# Side-chain changes in a minibinder against RghR

The target is the HTH-type transcriptional repressor RghR from Clostridia.

Target sequence: MASIGQIIREYREKHGLSLREFAQKAGLSHAYIDKLENGFDPVTKKPVTPTLRTIELLAQAMEMTPEEIMSAAGYISNSSKKEKQHDEATRLFARLSGLTPEGREKVLRELEWIEELERKRFLERKKKQNQEKN

Starting binder: SIRDEIESVRDSIRENFRESFEEAKKKFPEAAALYEKKQKEREDAGEPDDEPVDVESYPPENREPAEKIQANLLYAQYQLEQLRKGVRAILLQ

In silico complex, binder last:
């Protein structure tokens, strides 16, 4: 099973890219790519774990999907739970595809309303946090 | 309803993370306890609870377990985002 660092190094070597050239292609710093390839921060001696945003940038640079990188790095396991979740999502998508245009519009509006409520709750927590610091 | 089915799939993804965390509590109780302490500190500060685990803040002996917790969290976040994107793509067709 390859690490994310090993995946990056193999891509760079196959395509003749330096660390700096790959970092530019991904929109990440050269120092950060070096940390990822080594699997840890050489100054602090701590592991380096990428964020989801970093994985997305790496995927775009290497012409892979984020799922392909996560699978190659061992973040995704094959299990019965993965098969169950796939089946659930497939059934959900089939039901969504069978909705009338009016039904789709209604569901979309409900989702947008829920997302707006979650955004408002987040902003209220930030405002409360700032007041408590003062 | 369709909304309930969407939330059921989201809950299934969240449950998989919780199960992986219960396994971490059994195998790496110190790393799991540090994770819970960090989550409590974030909650008390009013910060989002979906931020990545800060592996660098862990003692060296707990960093590998913390990296495992982080990996499971990243996968759950990815699954939730893909679900959101997939649902919206179909509804906007």
């Amino acid at each position: 099973m390859a690490s994310i660092g090993q995946i990056i190094r193999e891509y760079r070597e196959k395509h003749g890219l330096s660390l700096r050239e790959f970092a530019q292609k991904a929109g990440l710093s050269h120092a950060y790519i070096d940390k990822l390839e080594n699997g840890f921060d050489p100054v602090t001696k701590k592991p380096v774990t990428p964020t989801l945003r970093t994985i997305e940038l790496l995927a775009q640079a290497m012409e892979m999907t984020p799922e392909e990188i996560m699978s190659a790095a061992g973040y995704i396991s094959n299990s019965s739970k993965k098969e169950k979740q796939h089946d659930e999502a497939t059934r959900l998508f089939a039901r969504l595809s069978g909705l009338t245009p009016e039904g789709r519009e209604k569901v979309l509006r409900e989702l947008e309303w829920i997302e707006e409520l979650e955004r408002k709750r987040f902003l209220e927590r930030k405002k409360k946090q700032n007041q408590e610091k003062n | 309803s369709i909304r309930d089915e969407i939330e059921s799939v989201r809950d299934s993804i969240r449950e998989n993370f919780r199960e992986s965390f219960e396994e971490a509590k059994k195998k790496f109780p110190e790393a799991a306890a540090l994770y819970e302490k960090k989550q409590k500190e974030r909650e008390d500060a009013g910060e989002p609870d979906d931020e990545p685990v800060d592996v660098e803040s862990y003692p060296p002996e707990n960093r590998e377990p913390a990296e495992k917790i982080q990996a499971n969290l990243l996968y759950a976040q990815y699954q939730l985002e893909q679900l959101r994107k997939g649902v919206r793509a179909i509804l906007l067709q």

All structures and outcomes here are computed predictions, and none was tested in the lab.

## 1. E5Q

E5Q, in binder helix 1, ranked about level with the starting design. The glutamate had formed a salt bridge with target R95, and glutamine stayed against that arginine with a hydrogen bond instead. A neutral polar partner was apparently enough, but offered no advantage, so E5 stayed.

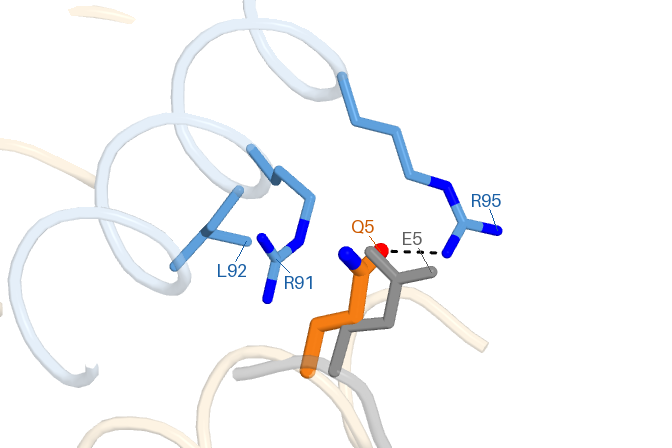
E5Q beside target R91, L92 and R95, with the old side chain in gray, the new one in orange and target residues in blue. Here and below, any dashes link polar atoms that lie close in one sampled model; the text follows the consensus of the predictions, so the two can differ.

## 2. L74M

L74M, in helix 3, made no real difference to predicted binding. Leucine rested on target T51 and L52, and the longer methionine also reached target I55 and Y75. Touching more residues did not amount to a better design, and leucine was retained.

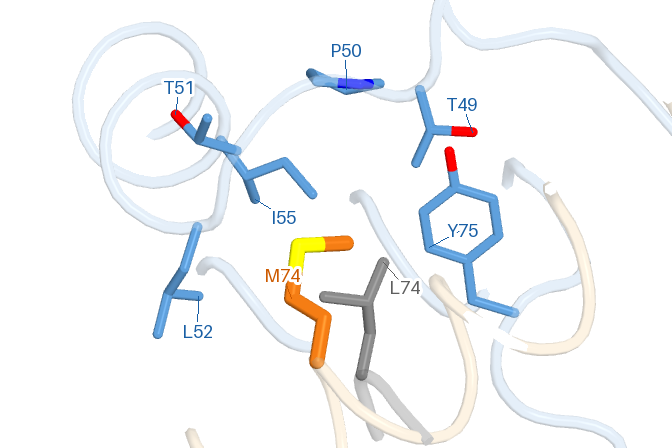
L74M among target T51, L52, I55 and Y75.

## 3. E67Y

The calculation was indifferent to E67Y. This helix 3 glutamate had only grazed target P47 and V48, whereas tyrosine lay against P47. Aromatic rings often pair well with proline, but no benefit showed here and the change was dropped.

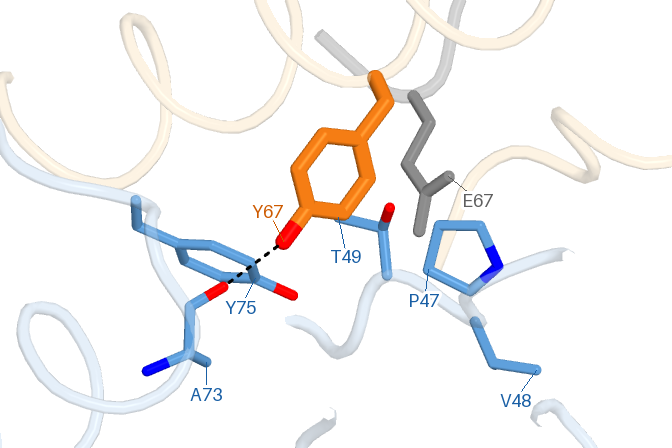
E67Y near target P47, V48, T49 and Y75.

## 4. E56S

E56S left the ranking essentially unchanged and was not kept. In a binder loop, glutamate had skimmed target K46 and P47. Serine settled against K46, perhaps trading a loose charge attraction for a small direct contact.

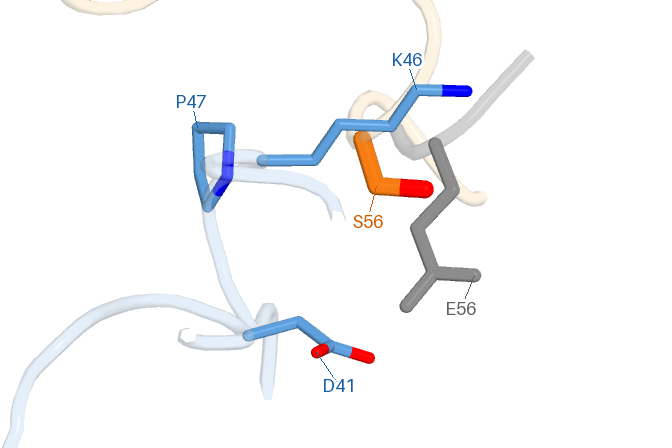
E56S with target D41, K46 and P47.

## 5. R63K

R63K was predicted to bind about as well as the start. The helix 3 arginine lay against target K46 and P47, putting two positive charges close together. Lysine kept only the P47 contact, so any relief from repulsion may have been offset by lost packing. R63 remained.

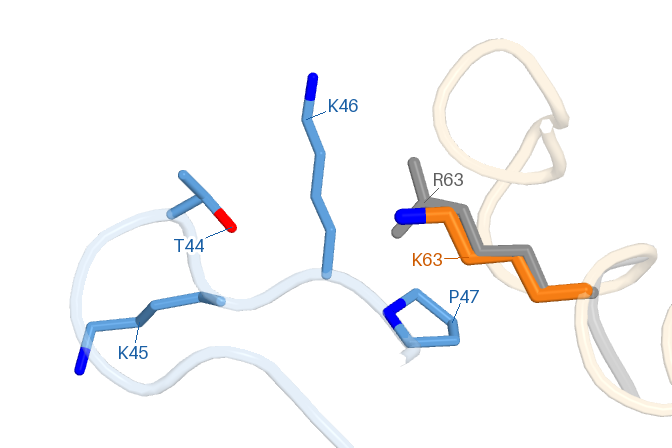
R63K beside target K45, K46 and P47.

## 6. A45G

A45G, in helix 2, was neither favored nor disfavored. Both residues only brushed target Q129, suggesting that the methyl group contributed little to the interface. Alanine stayed.

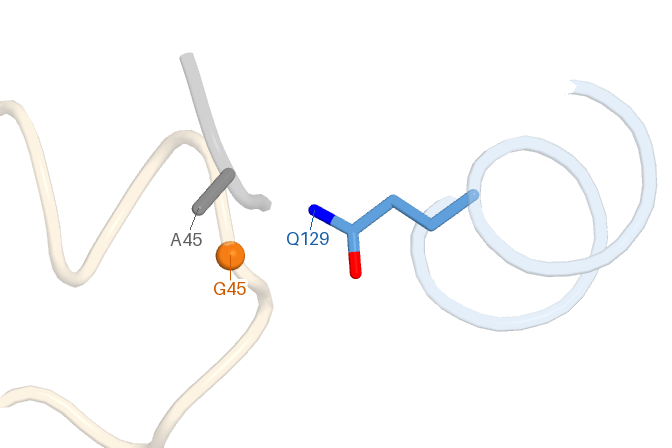
A45G near target Q129.

## 7. E47A

E47A also ranked alongside the start and was set aside. Neither side chain at this loop position held a lasting contact with the target. A hydrogen bond appeared elsewhere, from binder K68 to the backbone of target G74, without evident benefit.

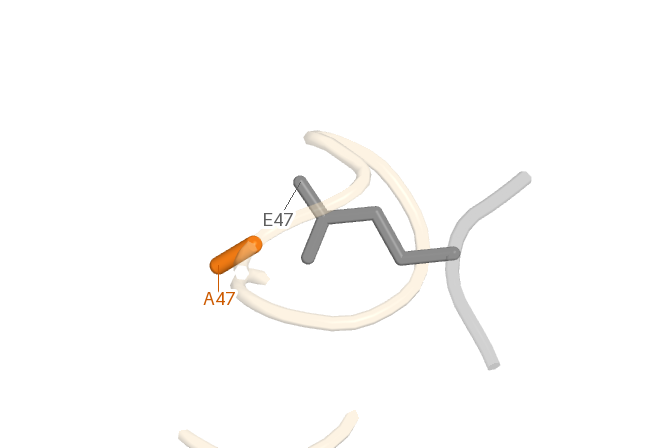
E47A, with the old binder laid onto the new pose and no target residue close enough to draw.

## 8. G46Y

With G46Y, expected binding stayed about the same. The loop glycine had been at the fringe of target R125, K126 and Q129, and tyrosine still made only glancing contact with R125 and Q129. The ring apparently found no snug seat, and the start remained the best design so far.

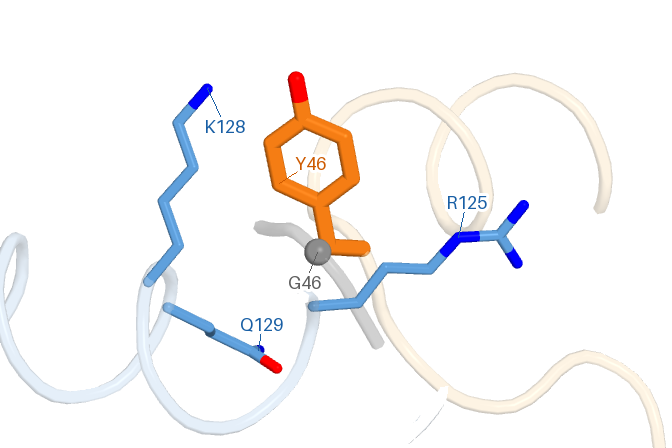
G46Y near target R125, K128 and Q129.

## 9. P48Y

P48Y did not move the ranking appreciably. The loop proline already leaned on target F122, and tyrosine did the same without gaining another partner. Proline was kept.

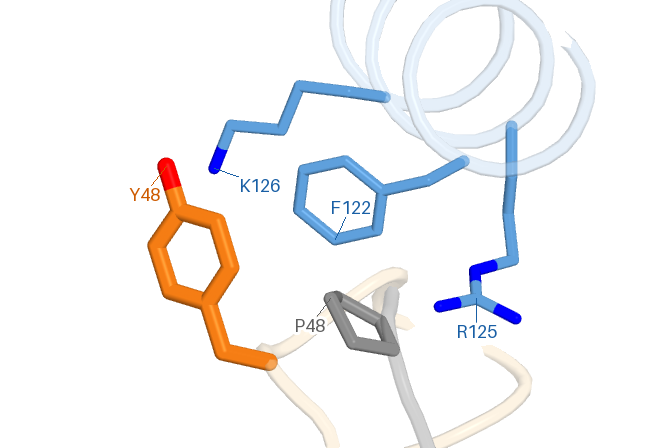
P48Y beside target F122, R125 and K126.

## 10. G46L/R88Y

The double mutant G46L/R88Y was predicted to bind better and became the best design so far. Unlike glycine or tyrosine at position 46, leucine nestled against target F122, R125, K126 and Q129. Its branched shape plausibly suited the phenyl ring and the hydrocarbon stems of those polar side chains. The backbone of binder D44 also gained a hydrogen bond to Q129.

In helix 3, R88 had hardly engaged target L108, E112 and E115. Tyrosine lay against L108 and E115 and hydrogen-bonded to the latter. Neither change was tried alone, so the credit cannot be divided, and both were carried forward.

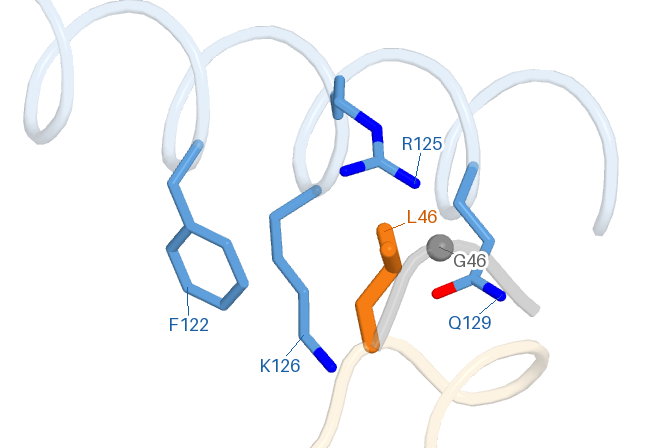
G46L against target F122, R125, K126 and Q129.

## 11. R3N/L91D

R3N/L91D ranked far lower and was discarded. Binder R3 had rested on target I114, and binder L91 had sat among target R104, V107 and L108. The mutant could not be placed reliably on the target, so its contacts are unknown. Putting a carboxylate into a largely hydrophobic patch is a likely cause, though shortening R3 may have contributed.

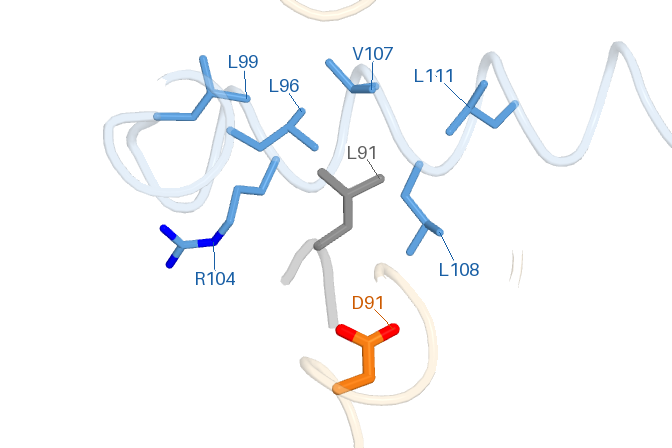
L91D, with the mutant laid onto the earlier design's pose, among target L96, R104, V107 and L108.

## 12. A71G

A71G was favored by the calculation and joined the best design so far. Alanine in helix 3 had pressed against target Y75, while glycine scarcely reached it. The contacts do not explain this gain, particularly as glycine usually destabilizes a helix.

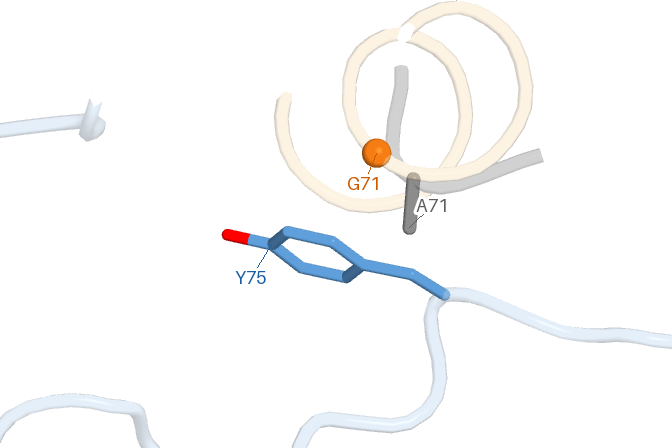
A71G beside target Y75.

## 13. G86Y

G86Y ranked about even with the best design so far and was not adopted. Tyrosine in helix 3 turned a marginal contact with target F93 into real packing. Elsewhere, binder helix 1 gained some packing, but binder S12 and Q79 lost hydrogen bonds to target Q85, so the effects may have canceled.

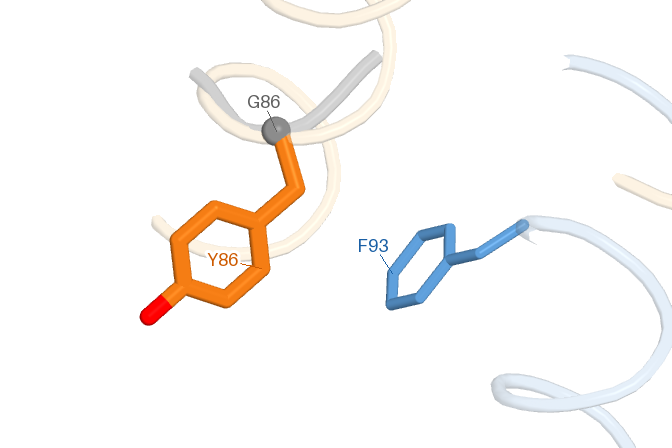
G86Y next to target F93.

## 14. N16L

The N16L mutant was expected to be a stronger binder, and the change was carried forward. Asparagine in helix 1 had only skirted target K81 and Q85, whereas leucine fitted among target I76, K81, K82 and Q85. As at position 46, it probably profited from a hydrophobic residue surrounded by long polar side chains. Binder V9, I13 and K68 also gained packing on target A89, Q85 and Y75, respectively, although hydrogen bonds to Q85 were lost.

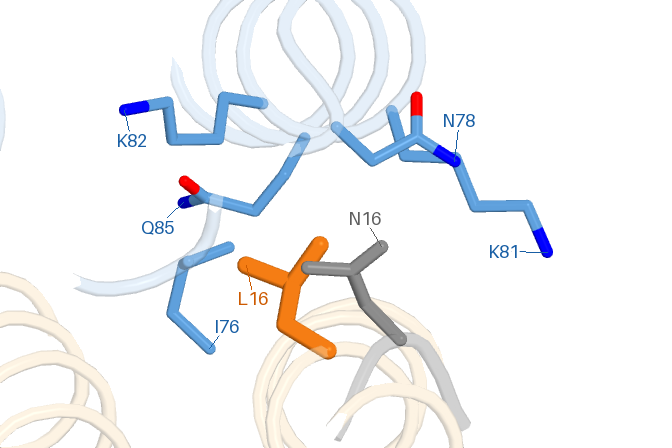
N16L among target I76, K81, K82 and Q85.

## 15. L16F/E67R

L16F/E67R was predicted to bind far worse and was rejected. Of leucine's partners, phenylalanine kept only target K81, suggesting that the flat ring fitted poorly. Binder E67 had by now acquired a hydrogen bond to target Y75, and arginine found no stable contact in its place. Either loss, or both, could account for the drop.

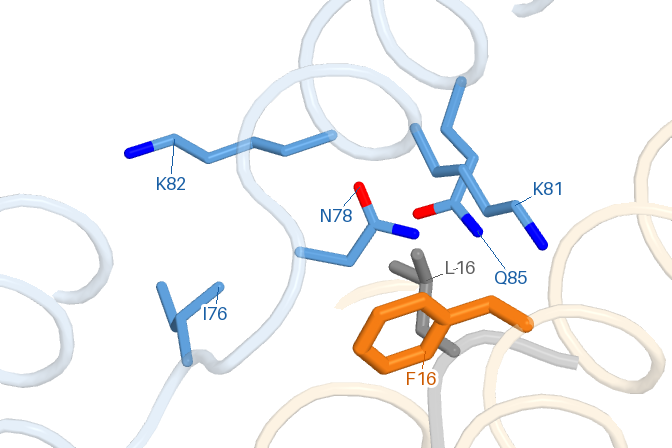
L16F near target I76, K81, K82 and Q85.

## 16. E5I

E5I was strongly disfavored, so glutamate stayed. Isoleucine touched target L92 and R95 but gave up the salt bridge to R95, and the distant binder L46 lost contact with target F122 and K126. Since glutamine had been tolerated, albeit in an earlier background, the likely need is a polar partner for R95 rather than a charge as such.

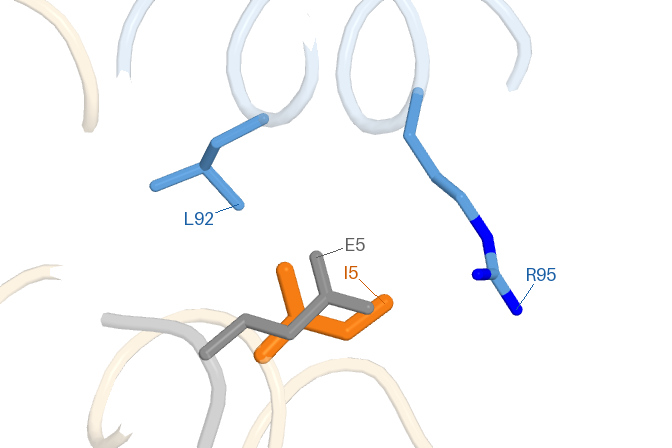
E5I beside target L92 and R95.

## The final design and what the target wants

The best design overall was mutant 14, carrying N16L/G46L/A71G/R88Y. It ranked far higher than the start, with a confidently modelled interface.

Final binder: SIRDEIESVRDSIRELFRESFEEAKKKFPEAAALYEKKQKEREDALEPDDEPVDVESYPPENREPAEKIQGNLLYAQYQLEQLRKGVYAILLQ

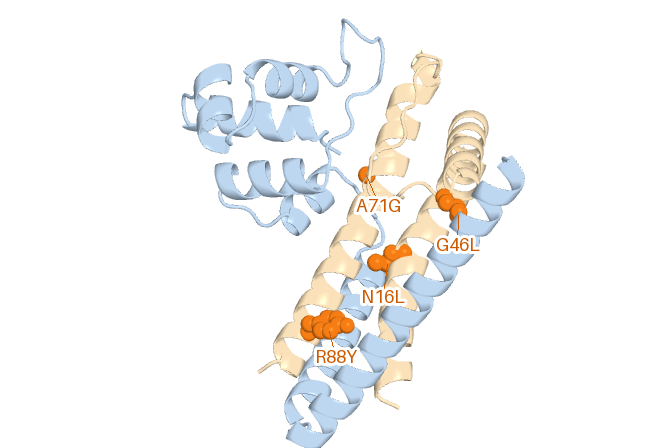
The final complex, with the target in pale blue, the binder in pale orange and the side chains changed by N16L/G46L/A71G/R88Y as orange spheres.

The predictions favor a hydrophobic face built from binder helices 1 and 3. Binder I2, I6, V9, L83, V87, I90 and L91 covered the patch formed by target L92, F93, L96, V107, L108 and L111, while binder L74, Y75 and Y78 covered target L52, P66, M70 and I76.

Around that face, they favor leucine at binder position 16, leucine at 46 together with tyrosine at 88, and, for unclear reasons, glycine at 71. Position 5 appears to need a side chain that can form a salt bridge or hydrogen bond with target R95.

The changes to avoid, by these predictions, are isoleucine at 5 and the pairs R3N/L91D and L16F/E67R. Simply adding bulk did not help: tyrosine at binder position 46, 48, 67 or 86 left predicted binding about where it was.